# Side-chain swaps in an antibody Fv against a putative LuxR family regulator

The starting Fv covers two patches on its target, a putative LuxR family transcriptional regulator from Actinomycetes: the N-terminal loop with the beginning of the adjoining helix, and one face of a later helix. All structures and binding outcomes here are predictions from a model, and none comes from an assay.

Target: MSTLNPRELEVLAHLTVGKRNKAIASELGISESTVKFHVASVLQKLDVTNRGEAGAIGIRAGISPDATRVTVAHR

Starting Fv: VH: QVQLVQSGAEVKKPGASVKVSCKASGYTFTDYNTGWFRQAPGQGLEWIGDINPLLGTTNYNEIFKGKATMTADTSTNTAYMELSSLRSEDTAVYYCSRINSDNFLDYWGQGTLVTVSS VL: DIQMTQRPDSLSASVGDRVTMSCKSSQSLLVTEANINNLTWYQQKPGQPPKLLIYWGSNRASGVPDRFSGSGSGTDFTFTISSLQPEDIATYYCQNYHGGKYTFGQGTKVEIK

Here is the predicted structure of the unmutated complex.
Amino acid sequence: MSTLNPRELEVLAHLTVGKRNKAIASELGISESTVKFHVASVLQKLDVTNRGEAGAIGIRAGISPDATRVTVAHR
Amino acid sequence: QVQLVQSGAEVKKPGASVKVSCKASGYTFTDYNTGWFRQAPGQGLEWIGDINPLLGTTNYNEIFKGKATMTADTSTNTAYMELSSLRSEDTAVYYCSRINSDNFLDYWGQGTLVTVSS
Amino acid sequence: DIQMTQRPDSLSASVGDRVTMSCKSSQSLLVTEANINNLTWYQQKPGQPPKLLIYWGSNRASGVPDRFSGSGSGTDFTFTISSLQPEDIATYYCQNYHGGKYTFGQGTKVEIK
Repeated sequence: MSTLNPRELEVLAHLTVGKRNKAIASELGISESTVKFHVASVLQKLDVTNRGEAGAIGIRAGISPDATRVTVAHR
Repeated sequence: QVQLVQSGAEVKKPGASVKVSCKASGYTFTDYNTGWFRQAPGQGLEWIGDINPLLGTTNYNEIFKGKATMTADTSTNTAYMELSSLRSEDTAVYYCSRINSDNFLDYWGQGTLVTVSS
Repeated sequence: DIQMTQRPDSLSASVGDRVTMSCKSSQSLLVTEANINNLTWYQQKPGQPPKLLIYWGSNRASGVPDRFSGSGSGTDFTFTISSLQPEDIATYYCQNYHGGKYTFGQGTKVEIK
């Protein structure tokens, strides 16, 4: 898996649960166009052609919206 | 005030190794990836690789695989890049940069001159 | 891999002149879904690290003076300084980010006559 930046990891986490770009934009407080740009970057970095494949990779890597929220509690 | 402060200039002989540090301040270090770049005298910029400091995941330019090793220490907010088996063509200014959410290189360290001479 | 070619390699102009330089890529830099060109311009003054000026082909970064602008799309991009100032002596780099890789043009050096 290429080096996703933290924002791209958040976007990938939402892709694992099937959220659409508009919902992701609302969650992150950014424009839908910016979400599309991040999704394209995630697809390119994971070397996949669609968001379903990206979401599947994220699931296999243990990435989820809840996992990103609990990293502080791990220590 | 976002700041990246790099370690000082180094003079090395061929075959040696060098480890350059990049201390971050003014932002949450683990919220951004850190990139490494070099610029040989009178030449352009060349990407070496980047690191996610929270996960420790790395991405290297193919020509630097086996040559460069990037690490990060989240307790000191410091990124490191080590170059092994130095050769004279490795003489360059080495830069770290913060990579923002859009993958732009928005803040840069001051640079570290590494000189490799016999 | 994407190759980035800048023209000219260097130029010399007077204070107040309009300065133009080009950046051409071997592949389109347009992210079609977002309608965004993934092309960035940096300024590097002698003895200093690069500084981000323009992102997504035409957007000025915060604090960048109005005299700096970017235009173009796809494979052909232009960077313009509308009225050259003495502090604009620098080398200007275009840069693309694709598939996790950073690629820079070779730079255009700008000098004052």

Numbering runs sequentially along each chain rather than by an antibody scheme. Binder residues are marked VH or VL, and unmarked residues belong to the target. Initially, VH meets Thr3, Leu4, Asn5, Arg7 and Glu8, while VL surrounds Phe37 and reaches Gln44. Both chains hydrogen-bond to Lys45. Each candidate is compared with the working design, the best so far.

## VH D31S and VL V31I

VH Asp31 in CDR-H1 grazes Pro6, and VL Val31 in CDR-L1 rests against Phe37. With both swapped, the candidate scores about level with the starting Fv, which remains the working design. The serine still only brushes Pro6 and the isoleucine still meets Phe37, so the extra carbon appears to add little.

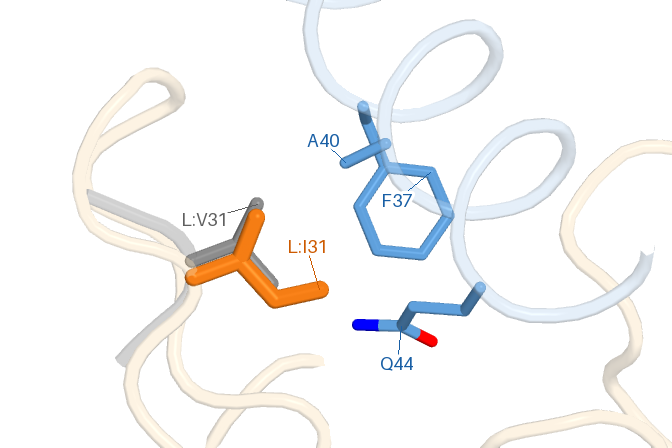
VL V31I near target Phe37, Ala40 and Gln44, with the old side chain in gray, the new one in orange and target residues in blue. Here and below, any dashes link polar atoms that lie close in one sampled model; the text counts only contacts that most of the models share.

## VH T57Y and VH S101N

VH Thr57 in CDR-H2 lies at the edge of Thr3. VH Ser101 in CDR-H3 hydrogen-bonds through its backbone to Asn5 and leans on Arg7. The pair comes out behind in the prediction and is dropped. The tyrosine reaches Met1 and Ser2, and the asparagine keeps the serine's contacts, so the contacts offer no clear cause.

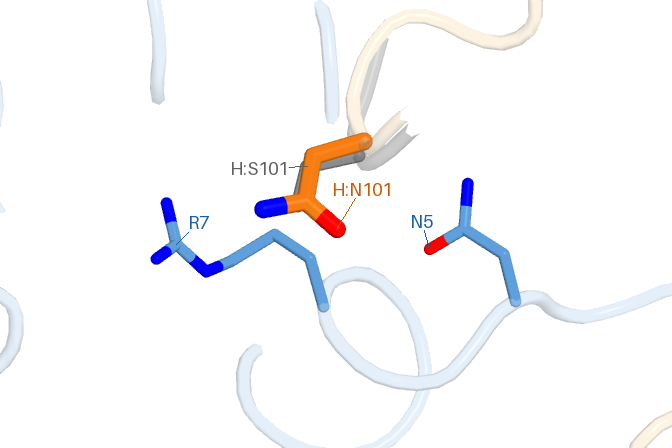
VH S101N beside target Asn5 and Arg7.

## VL I36L and VL G99A

VL Ile36 in CDR-L1 packs against Phe37, and the backbone of VL Gly99 in CDR-L3 hydrogen-bonds to Gln44. This candidate scores above the working design and replaces it.

The leucine contacts Lys36 as well as Phe37, while the alanine bonds to Gln44 backbone to backbone and touches Asp47. The pose shifts, bringing VH Asp102 against Phe37, His38 and Ser41. VL Val31 leaves Phe37, and VH Asn33 and VH Asn103 let go of Asn5. A closer fit along the helix probably outweighs these losses, though this candidate cannot separate the two swaps.

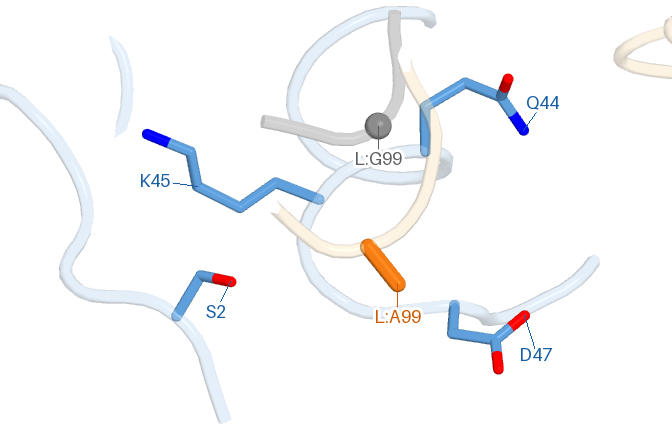
VL G99A with target Ser2, Gln44, Lys45 and Asp47.

## VL V31M and VL E33S

VL Val31 now sits against Ala40, Leu43 and Gln44. VL Glu33 touches Leu43 and Asn50 and holds Arg51 by a salt bridge and a hydrogen bond to its backbone. The candidate scores below the working design and is set aside.

In a shifted pose, the methionine lies on Phe37, Ala40 and Ser41, the serine only skims Lys36 and Ala40, and VH Asp102 leaves His38. Losing the Arg51 salt bridge is a plausible cause, but the longer methionine may also displace the loop.

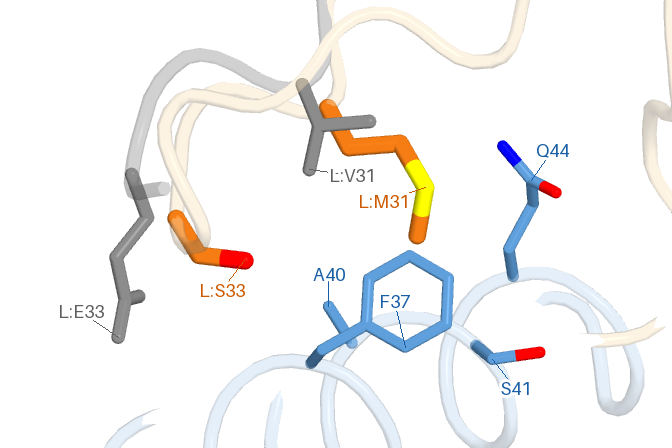
VL V31M and VL E33S near target Phe37, Ala40, Ser41 and Gln44, with the old binder laid onto the new pose.

## VH S101T and VL N96A

VH Ser101 contacts Asn5 and Arg7, whereas VL Asn96 in CDR-L3 has no lasting contact with the target. The prediction puts this pair far behind, and neither swap is kept. The threonine retains the serine's contacts and the alanine gains none, yet the pose moves and VH Asp102 stops packing against His38 and Ser41. Either swap might act indirectly, by altering the shape of its loop.

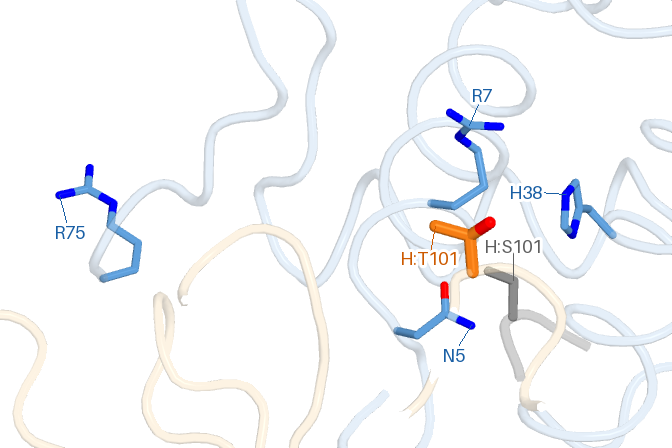
VH S101T with target Asn5, Arg7, His38 and Arg75.

## VL E33Q and VL G100T

VL Glu33 pairs with Arg51, and VL Gly100 makes no consistent target contact. The candidate scores far below the working design and is discarded.

The glutamine still touches Asn50 and bonds to the Arg51 backbone, but it loses Leu43 and, being neutral, the salt bridge. The threonine meets Thr3 and Lys45. The missing charge may matter, as with serine at VL 33, although replacing a flexible glycine could also strain CDR-L3.

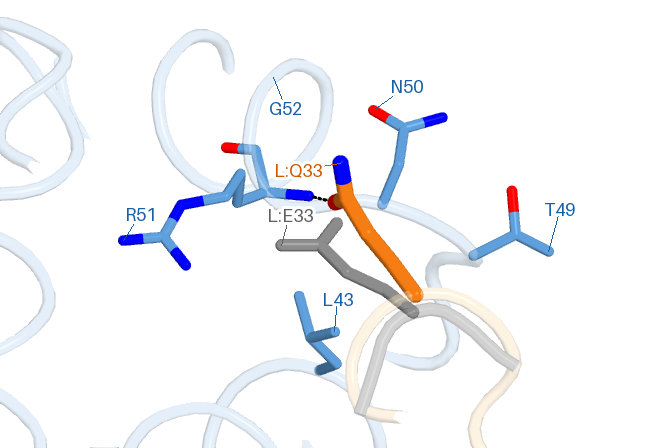
VL E33Q beside target Leu43, Asn50 and Arg51.

## VH L54K and VL Y97R

VH Leu54 in CDR-H2 has no regular partner on the target, and VL Tyr97 in CDR-L3 lies against Lys45. This candidate comes out far behind in the prediction and is not retained. The model cannot place it with confidence, so no new contacts can be assigned. Both swaps add positive charge, and repulsion between the new arginine and Lys45 is one possible explanation.

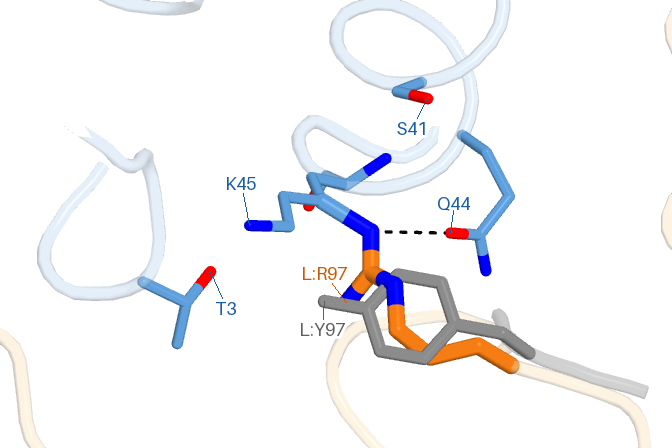
VL Y97R with target Thr3, Ser41, Gln44 and Lys45.

## VH D31S

This swap returns on its own, in a working design where VH Asp31 just brushes Arg75. It scores below that design and is dropped. The serine grazes Pro6, the pose shifts, and VH Asp102 comes away from Phe37, His38 and Ser41. The aspartate's charge may help orient the Fv. The same swap made little difference alongside VL V31I in the starting Fv, so its effect seems to depend on context.

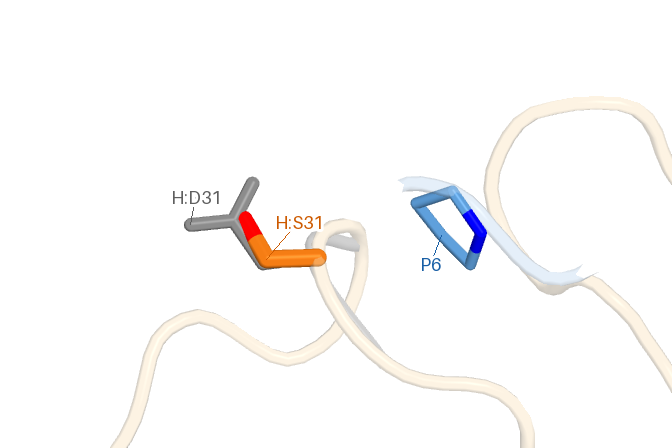
VH D31S near target Pro6, with the old binder laid onto the new pose.

## VH L54E and VH N100D

VH Leu54 makes no stable contact, and VH Asn100 in CDR-H3 only grazes Asn5. The pair comes out ahead in the prediction, and both swaps enter the working design.

Neither new side chain gains a partner. Instead, VH Asn33, VH Asn52 and VH Thr57 form hydrogen bonds to the backbone of Thr3, Leu4 and Ser2, respectively. Added negative charge may suit a target bearing Arg7 and Arg75, or may help the loops settle, but the share of each swap is unknown.

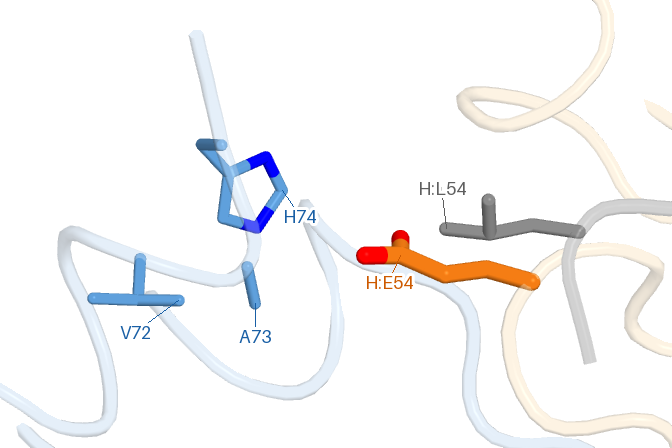
VH L54E with target Val72, Ala73 and His74.

## VL L36I

VL Leu36 packs against Lys36 and Phe37, and this swap restores the starting residue. The candidate scores far below the working design, so leucine stays.

The isoleucine touches only Phe37, the pose shifts, and the VH bonds to the backbone of Ser2, Thr3 and Leu4 disappear. The two side chains are isomers, which points to shape: leucine branches farther from the backbone and probably seats better on the helix. This single swap supports a role for VL I36L in the earlier gain.

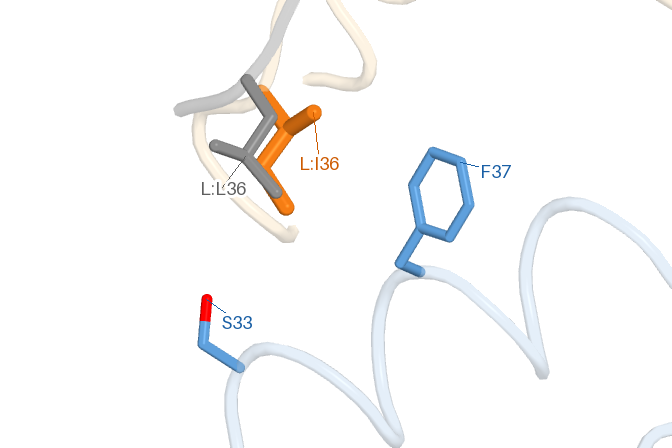
VL L36I near target Ser33 and Phe37, with the old binder laid onto the new pose.

## VH D102T

VH Asp102 in CDR-H3 lies against Phe37, His38 and Ser41, hydrogen-bonding to His38 and, through its backbone, to Ser41. Threonine here falls far behind in the prediction and is not adopted. It touches the same residues but makes neither hydrogen bond. VH Thr57 also loses Ser2, although VL His98 gains a bond to Gln44. Packing alone appears insufficient at a site where a carboxylate can engage the histidine.

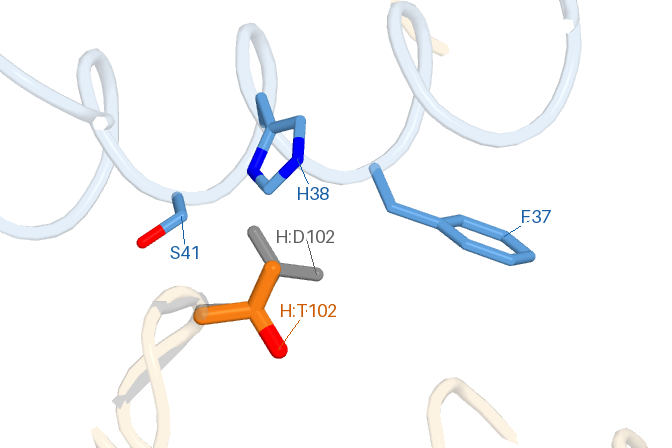
VH D102T against target Phe37, His38 and Ser41.

## VH N33L and VL A99P

VH Asn33 in CDR-H1 bonds to the Thr3 backbone, while VL Ala99 bonds to the Gln44 backbone and touches Asp47. Together the swaps score far below the working design, and both are left out.

The leucine merely grazes Thr3, and the proline rests on Gln44 and Lys45 without the hydrogen bond. The VH bonds to Ser2 and Leu4 also go. Leucine has no polar side-chain group, and proline lacks a backbone NH and restricts the loop, so either could be responsible.

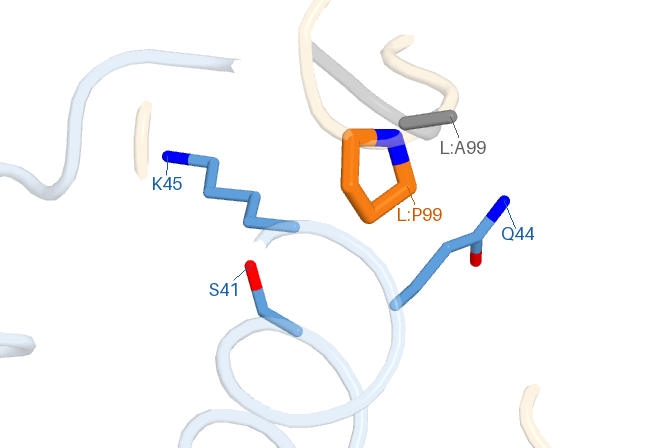
VL A99P with target Ser41, Gln44 and Lys45, the old binder being laid onto the new pose.

## VL A34R and VL L36W

In CDR-L1, VL Ala34 touches Lys36, and VL Leu36 touches both Lys36 and Phe37. The candidate comes out far behind in the prediction, leaving the working design unchanged. No reliable pose emerges. Both replacements are much larger and may crowd the helix, and the arginine would bring positive charge close to Lys36.

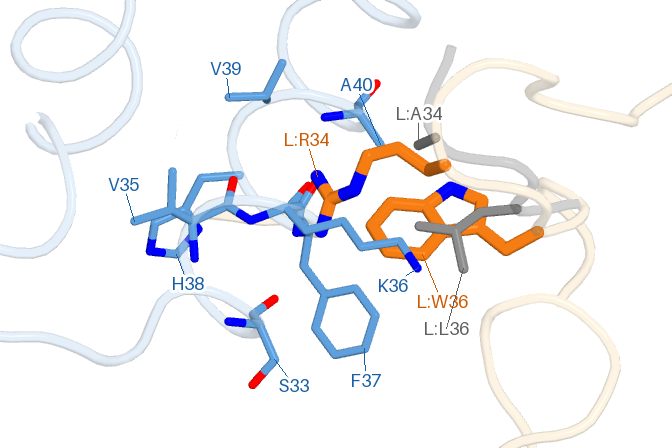
VL A34R and VL L36W near target Lys36, Phe37 and neighboring residues, with the variant laid onto the earlier design's pose.

## VH T57N

VH Thr57 rests on Ser2 and hydrogen-bonds to its backbone. Asparagine scores about the same, and the working design keeps threonine. The new side chain makes the same contacts, suggesting that either small polar residue can serve here.

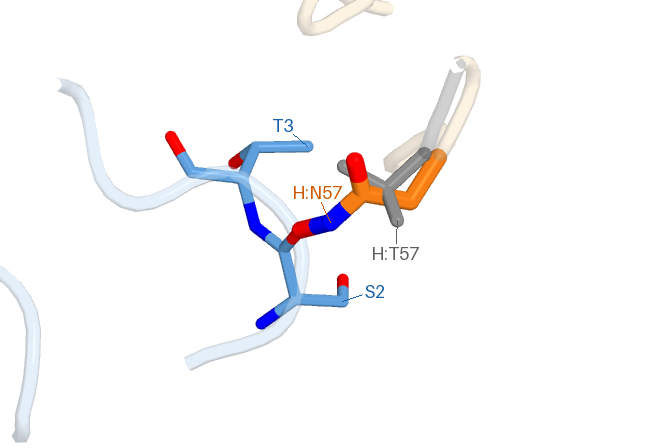
VH T57N beside target Ser2 and Thr3.

## VH S101Y

VH Ser101 still bonds through its backbone to Asn5 and leans on Arg7. With tyrosine, the candidate scores above the working design, and the swap is kept.

The tyrosine has the same partners. Elsewhere, VL Asn38 gains a hydrogen bond to Gln44 as VL Tyr97 loses one, and VH Asn59 leaves Thr3. An aromatic ring may offer Arg7 a broader surface than serine, asparagine or threonine can. The contacts do not establish this, and the latter two were tried only alongside other swaps.

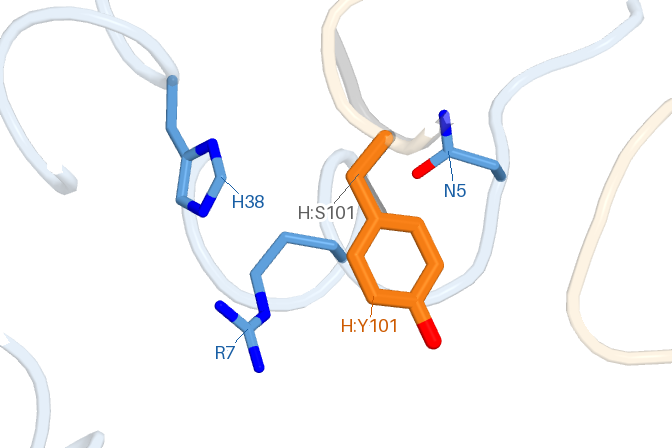
VH S101Y with target Asn5, Arg7 and His38.

## The resulting design

The best design carries VH L54E, N100D and S101Y with VL I36L and G99A. It comes out far ahead of the starting Fv in the prediction, and its interface is modelled with confidence.

Final Fv: VH: QVQLVQSGAEVKKPGASVKVSCKASGYTFTDYNTGWFRQAPGQGLEWIGDINPELGTTNYNEIFKGKATMTADTSTNTAYMELSSLRSEDTAVYYCSRIDYDNFLDYWGQGTLVTVSS VL: DIQMTQRPDSLSASVGDRVTMSCKSSQSLLVTEANLNNLTWYQQKPGQPPKLLIYWGSNRASGVPDRFSGSGSGTDFTFTISSLQPEDIATYYCQNYHAGKYTFGQGTKVEIK

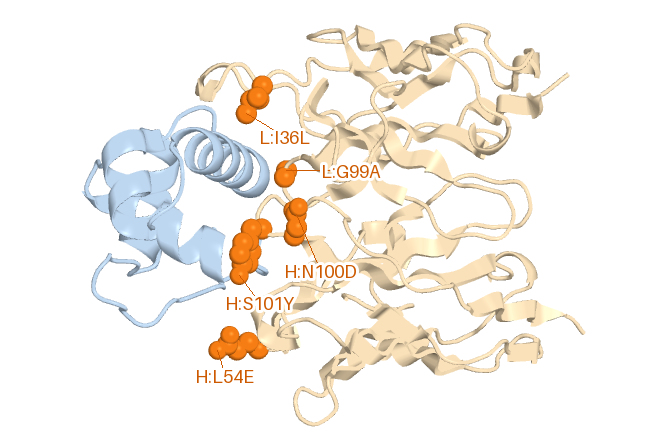
The whole final complex, with the target in pale blue, the binder in pale orange and side chains that differ from the start as orange spheres.

## What the target asks of a binder

Along the helix, the predictions favor leucine at VL 36 against Lys36 and Phe37, and aspartate at VH 102 against His38 and Ser41. Single swaps support both choices. VL Tyr55 and VL Trp56 add aromatic packing on Phe37, and VH Asn103 bonds to Glu8, Ser41 and Lys45. Paired swaps suggest keeping glutamate at VL 33 for Arg51 and a small residue at VL 99 whose backbone can bond to Gln44.

At the N-terminal patch, the predictions favor polar side chains at VH 33, 52 and 57 for the exposed backbone of Ser2 to Leu4, and tyrosine at VH 101 beside Arg7. Acidic residues are favored at VH 31 and, as a pair, at VH 54 and 100, despite little direct contact.

The predictions disfavor isoleucine at VL 36 and the removal of acidic side chains from this interface. On the weaker evidence of paired swaps, they also disfavor new positive charge near Lys36 or Lys45, bulky replacements in CDR-L1, and leucine or proline where a hydrogen bond holds the target's backbone.